# Fitting a minibinder to the ACB domain of zebrafish ACBD5-B

A tyrosine, set in a loop between a serine and an aspartate, was the only aromatic residue at this site on the ACB domain of zebrafish acyl-CoA-binding domain-containing protein 5-B. A 71-residue minibinder was edited against this domain, and each mutant was compared with the parent, meaning the best design at that point. All structures and outcomes here were computed predictions, not experimental measurements.

Target sequence: AQKRFEAAVKVIRSLPEDGSYDLSDDMLVLFYSYYKQATEGPCNTLKPNSWDPIGKAKWEAWKDLGNMSKDQAMTEYVQEIQLIIETLPV

Starting binder: PASKSELIKIVLTILLAIILAAGADDDGDEDEEETIKIAREELDKIIKGLSPEDQEEARKIFDKFVEVILN

The predicted pose of the binder on its target:
């Protein structure tokens, strides 16, 4: 799971650089939540400044994962990548 | 003819599938480089039906992702 997760993170990081394709805000928020859960575990920080709507959305998505294990979060991150590839424009 | 988006999808599909499979068999020092070699071979097979120009573009996209993965 760790190696798959690390590879998936690298692939996602490359998408803006390799073409004109940018992930939607919803996808960025989702990937952030799984990434934080996978690397830091369940959300244990206070709600961020509410006038930053993207930062708030990221935090809320992380908090909503609850007690999801780090291993499960890594698996979910990788699975979401597979879904995104199927939706890429042709 | 394939668009750039189609080439990117093909490249990502192959890379992700091979990388995910390699992560399941994590017993030795054979790692990302061998996985990438296998992925490149599969890429060449899949793009064989494209024009030479499209094949070259797909390989450039693949090489860029490989650079990101290795770094």
């Amino acid at each position: 799971a760790q190696k798959r997760f690390e590879a998936a993170v690298k692939v996602i990081r490359s998408l803006p650089e390799d073409g004109s394709y940018d992930l939607s805000d919803d996808m960025l928020v989702l990937f952030y939540s799984y990434y934080k859960q996978a690397t830091e575990g369940p959300c244990n920080t206070l709600k961020p400044n509410s006038w930053d709507p993207i930062g708030k959305a990221k935090w809320e998505a992380w908090k909503d994962l609850g007690n999801m294990s780090k291993d499960q979060a890594m698996t979910e991150y990788v699975q979401e990548i597979q879904l995104i590839i199927e939706t890429l424009p042709v | 003819p394939a668009s750039k988006s189609e080439l990117i999808k093909i490249v990502l599909t192959i890379l992700l599938a091979i990388i995910l499979a390699a992560g399941a068999d994590d017993d030795g020092d054979e790692d990302e480089e061998e996985t990438i070699k296998i992925a490149r071979e599969e890429l060449d097979k899949i793009i064989k039906g494209l024009s030479p120009e499209d094949q070259e573009e797909a390989r450039k996209i693949f090489d860029k992702f490989v650079e990101v993965i290795l770094n």

## Helix 1 and helix 3

The first mutant changed binder Lys9 to Asn and Gly23 to Ala, both in helix 1. Neither old residue had assignable contacts, because the starting design could not be placed reliably. Think of the pair as neutral for predicted binding. The mutant was just as hard to place, and the start remained the parent.

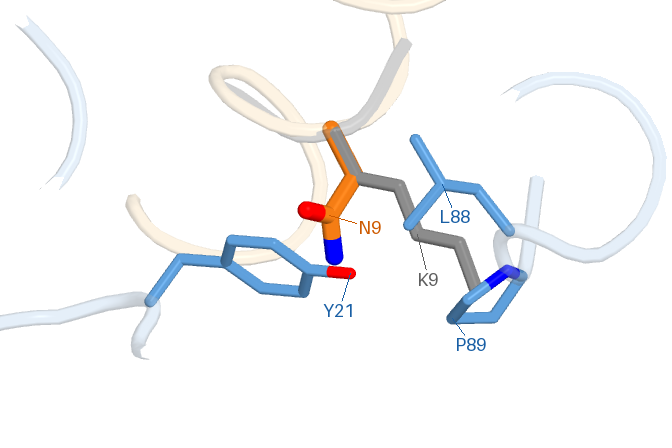
Lys9 to Asn near target Tyr21, Leu88 and Pro89, with the old binder laid onto the new pose, the old side chain gray, the new one orange and target residues blue. The close-ups each come from a single predicted structure, whose polar contacts are dashed; only those that persist from model to model count as bonds in the text.

Next came Lys9 to Ala and, in helix 3, Phe65 to Met, again with no earlier contacts to compare. The pair helped predicted binding and was kept. In the pose that emerged, binder Ala9 rested on target Pro89, and Met65 on target Ser14 and Leu15. A flexible methionine may have fitted where a rigid ring could not, though neither edit was tested alone.

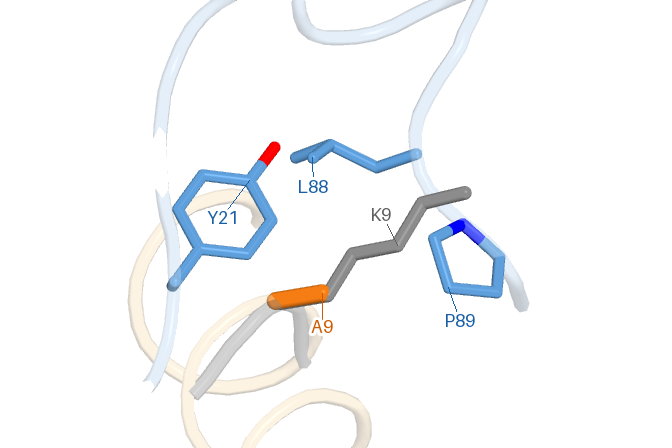
Lys9 to Ala near target Tyr21, Leu88 and Pro89, with the old binder superposed on the new pose.

## Around the far end of helix 1

Asp26 to Glu lengthened a binder loop residue that had no consistent partner. The change was about neutral for modelled binding and was dropped. Glu26 found no partner either, which probably explained the result, although contacts shifted elsewhere.

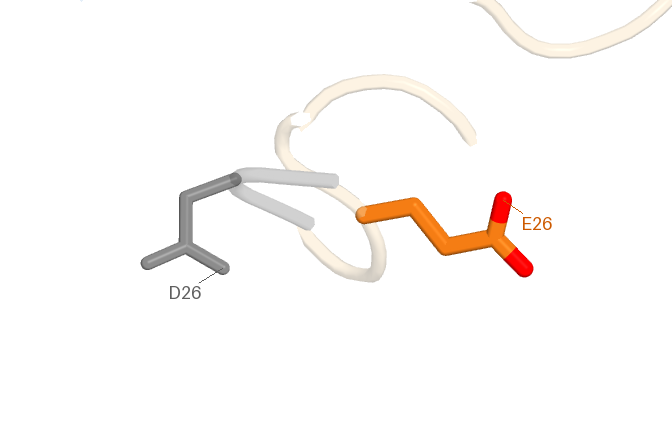
Asp26 to Glu, with no target residue near enough to draw.

Gly23 to Ala was then paired with Met65 to Ile. The glycine had grazed target Lys3 and Arg4, while the methionine lay against Ser14 and Leu15. After these edits, predicted affinity was lower, and the parent stayed. No reliable pose remained. Branched isoleucine may have fitted poorly, but the alanine could also have been responsible.

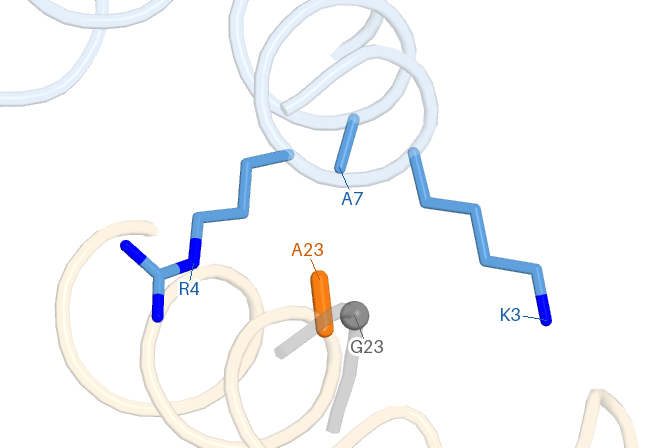
Gly23 to Ala beside target Lys3, Arg4 and Ala7.

Ile19 to Ala trimmed a side chain that only brushed target Ala7. This counted as a predicted upgrade and was carried forward. Ala19 lightly touched target Ala7 and Val11, and binder Leu15 reached Val11 too. Binder Leu20 exchanged target Ala8 for Arg4 and Val78. Less bulk probably let the neighbouring leucines settle against the target helices.

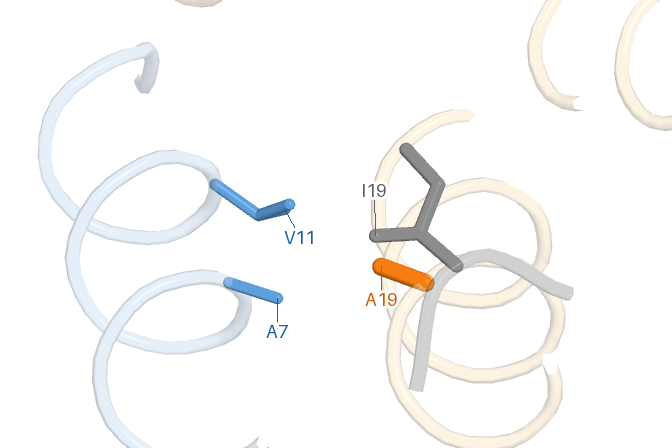
Ile19 to Ala opposite target Ala7 and Val11.

## Along the target's loops

The next mutant combined Glu6 to Lys, Ala9 to Asn and Val68 to Lys. Glu6 had lacked a steady partner, Ala9 by now touched target Tyr21 and Leu88, and Val68 touched Ser14. Together the edits helped computed binding, giving a new parent. Lys6 reached target Val90, Asn9 hydrogen-bonded to Tyr21 and the Pro89 backbone, and Lys68 bonded to the backbone of target Leu15. Polar side chains plausibly suited the exposed backbone of these loops, but no single edit could be credited.

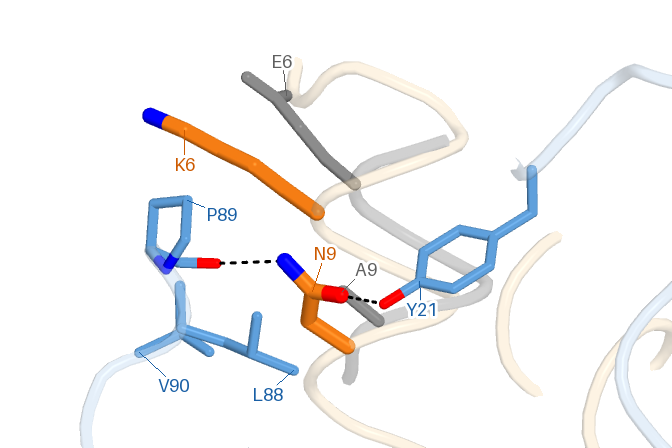
Ala9 to Asn and Glu6 to Lys with target Tyr21, Leu88, Pro89 and Val90.

Ala24 to Asp and Met65 to Leu replaced one residue lying on target Arg4 and another on target Ser14 and Leu15. The change hurt predicted binding badly and was discarded. The binder lost its defined placement, despite the acid introduced near an arginine. Leucine's fork may have been a poor substitute for unbranched methionine, or aspartate may have disturbed the end of helix 1.

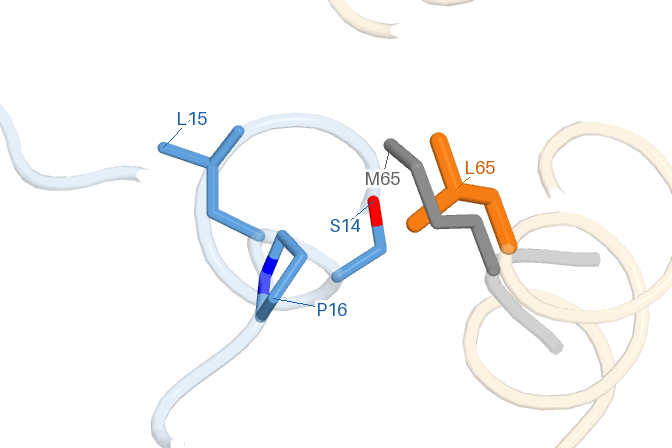
Met65 to Leu beside target Ser14, Leu15 and Pro16.

Lys6 to Phe altered the binder's contact with target Val90. After this edit, expected affinity was lower, so lysine stayed. The ring sat on target Pro89 instead, and binder Asn9 lost its hydrogen bond to that proline's backbone. The new packing apparently did not repay what it displaced.

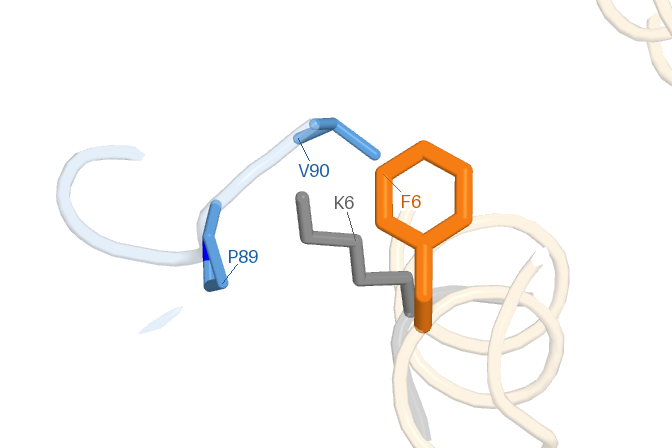
Lys6 to Phe near target Pro89 and Val90.

Ser5 to Ala and Thr13 to Val removed hydroxyls from residues touching target Tyr21 and Ile85, respectively. Think of this pair as an upgrade to modelled binding; both edits were kept. Ala5 stayed on the tyrosine, while Val13 covered target Leu88 as well as Ile85. Better hydrophobic matching or a steadier helix could have contributed at either position.

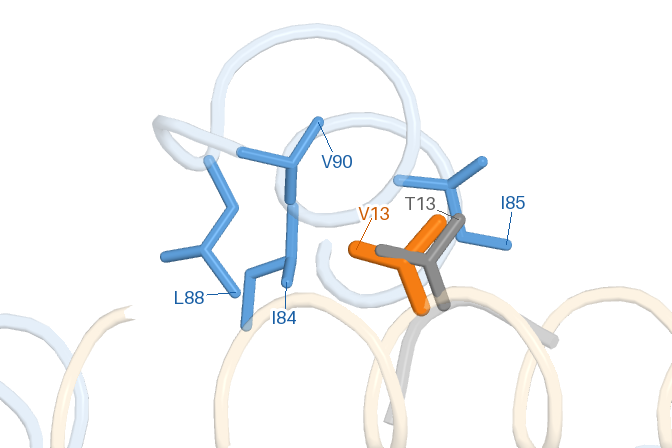
Thr13 to Val among target Ile84, Ile85, Leu88 and Val90.

Consider next Ile8 to Thr, where the isoleucine had leaned on target Tyr21. It helped predicted binding slightly and joined the parent. Thr8 kept that contact, added target Pro16 and Ser20, and hydrogen-bonded to the Ser20 backbone. Binder Lys4 gained a salt bridge to target Asp18, and Asn9 switched its bonding from Tyr21 to Asp22. The hydroxyl seemed to suit this polar loop.

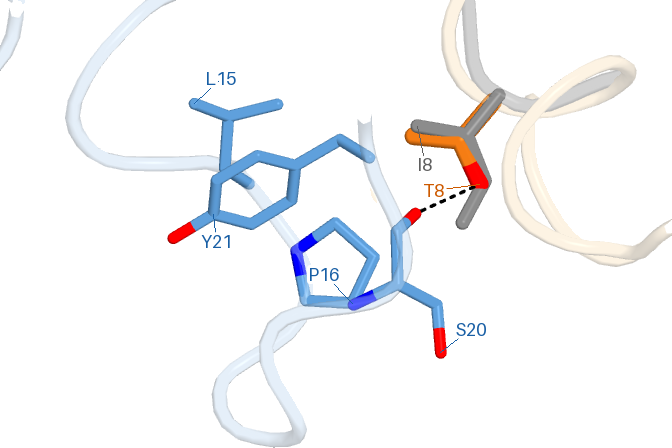
Ile8 to Thr with target Leu15, Pro16, Ser20 and Tyr21.

## The rim and the central face

Pro1 to Ser came with Glu32 to Asp in helix 2. The proline had made no lasting contact, whereas the glutamate formed a salt bridge with target Lys10. The change helped predicted binding and was retained. Neither new residue touched the target consistently, so the contacts did not explain the gain.

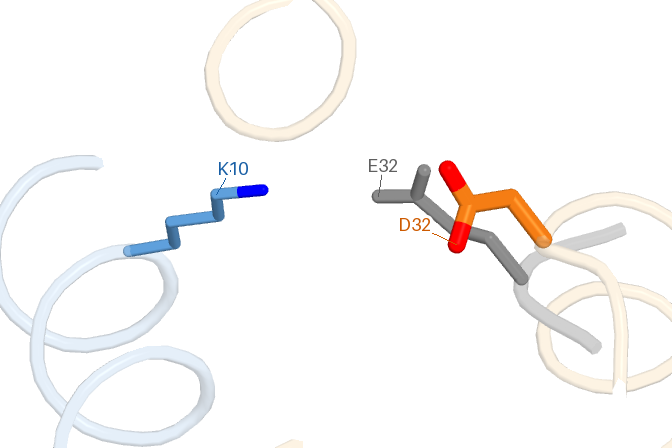
Glu32 to Asp near target Lys10.

Another mutant carried Asn9 to Ser, Ala19 to Met and Gly28 to Lys. Asn9 had bonded to target Asp22 and Pro89, Ala19 sat on Ala7, and Gly28 skimmed Lys3. Afterwards, computed affinity was far lower, and the parent stood. Ser9 kept only target Leu88, Met19 lay on Val11, and Lys28 had no steady partner. Serine was probably too short to link the loops, and methionine restored bulk where trimming had helped.

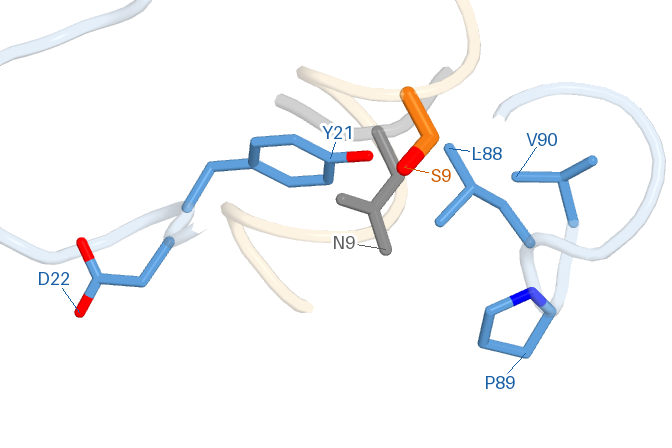
Asn9 to Ser among target Tyr21, Asp22, Leu88, Pro89 and Val90.

Ala2 to Met was combined with Gly23 to Ala. Ala2 had no regular contact, and Gly23 just reached target Lys3 and Arg4. This was probably a downgrade to predicted binding, and it was not kept. Met2 stayed unengaged, while Ala23 pressed on both basic residues. Binder Lys4 lost its salt bridge and Asn9 its bond to target Pro89, perhaps because the added methyl shifted the helix.

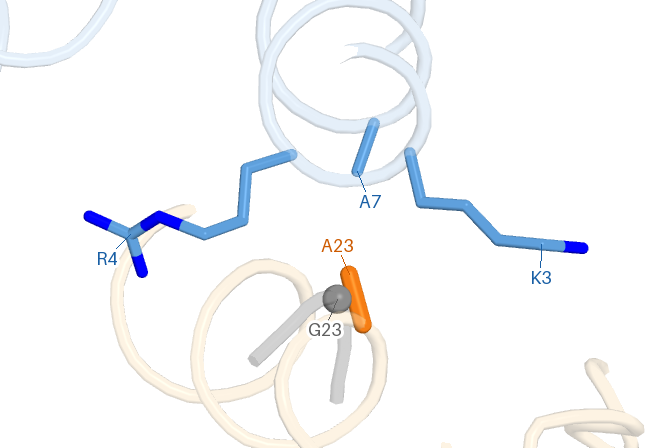
Gly23 to Ala facing target Lys3, Arg4 and Ala7.

Take Leu12 to Tyr, Ala17 to Arg and Lys68 to Met together. Leu12 had nestled against target Leu15 and Leu23, Ala17 brushed Ile85, and Lys68 touched Ser14 and bonded to the target's Leu15 backbone. The trio severely hurt modelled binding and was rejected. No dependable pose survived. Crowding by the larger side chains and loss of the lysine's hydrogen bond were plausible but inseparable causes.

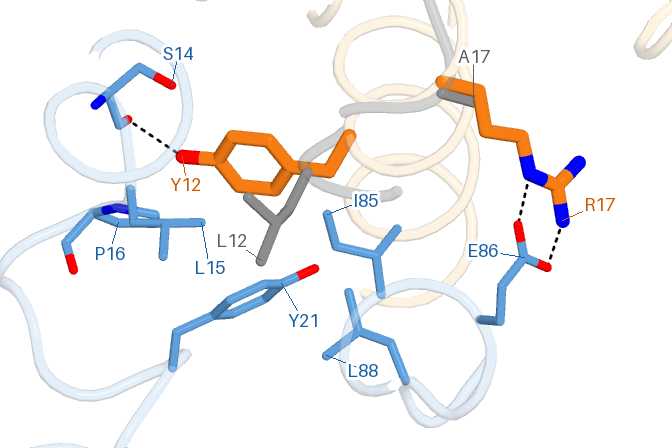
Leu12 to Tyr and Ala17 to Arg with target residues including Leu15, Tyr21, Ile85 and Leu88.

## The whole interface

The best design was the mutant that added Pro1 to Ser and Glu32 to Asp, having inherited Ala5, Lys6, Thr8, Asn9, Val13, Ala19, Met65 and Lys68. Its predicted binding was far better than the start's, with moderate confidence in the interface.

Final binder: SASKAKLTNIVLVILLAIALAAGADDDGDEDDEETIKIAREELDKIIKGLSPEDQEEARKIFDKMVEKILN

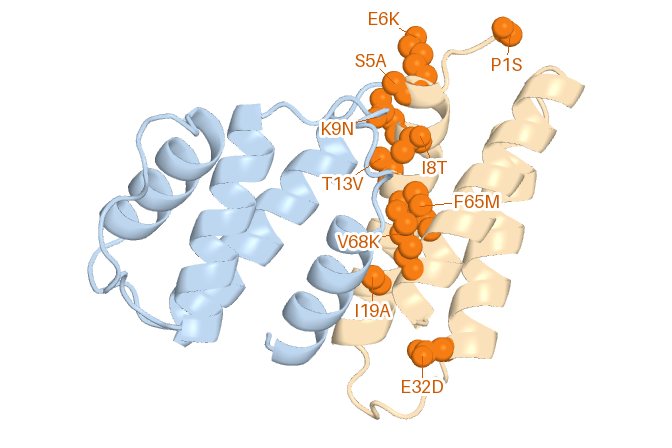
The final complex, with the target pale blue, the binder pale orange and side chains that differ from the start as orange spheres.

The predictions favored an aliphatic face on helix 1, with binder Leu12, Val13, Leu15, Leu16 and Leu20 covering the patch around target Val11, Leu15, Ile81 and Ile85. They preferred a small residue at binder position 19. At the target loops they favored polar partners: Lys4 for Asp18, Thr8 for the Ser20 backbone, and Asn9 between Asp22 and Pro89, with Ala5 resting on Tyr21. From helix 3, Met65, Lys68 and Ile69 gathered around target Ser14.

They disfavored phenylalanine at binder position 6 and bulk at 19. Replacing Gly23 or Met65, shortening Asn9 or enlarging Leu12 also looked best avoided, although those edits were only ever tested alongside others.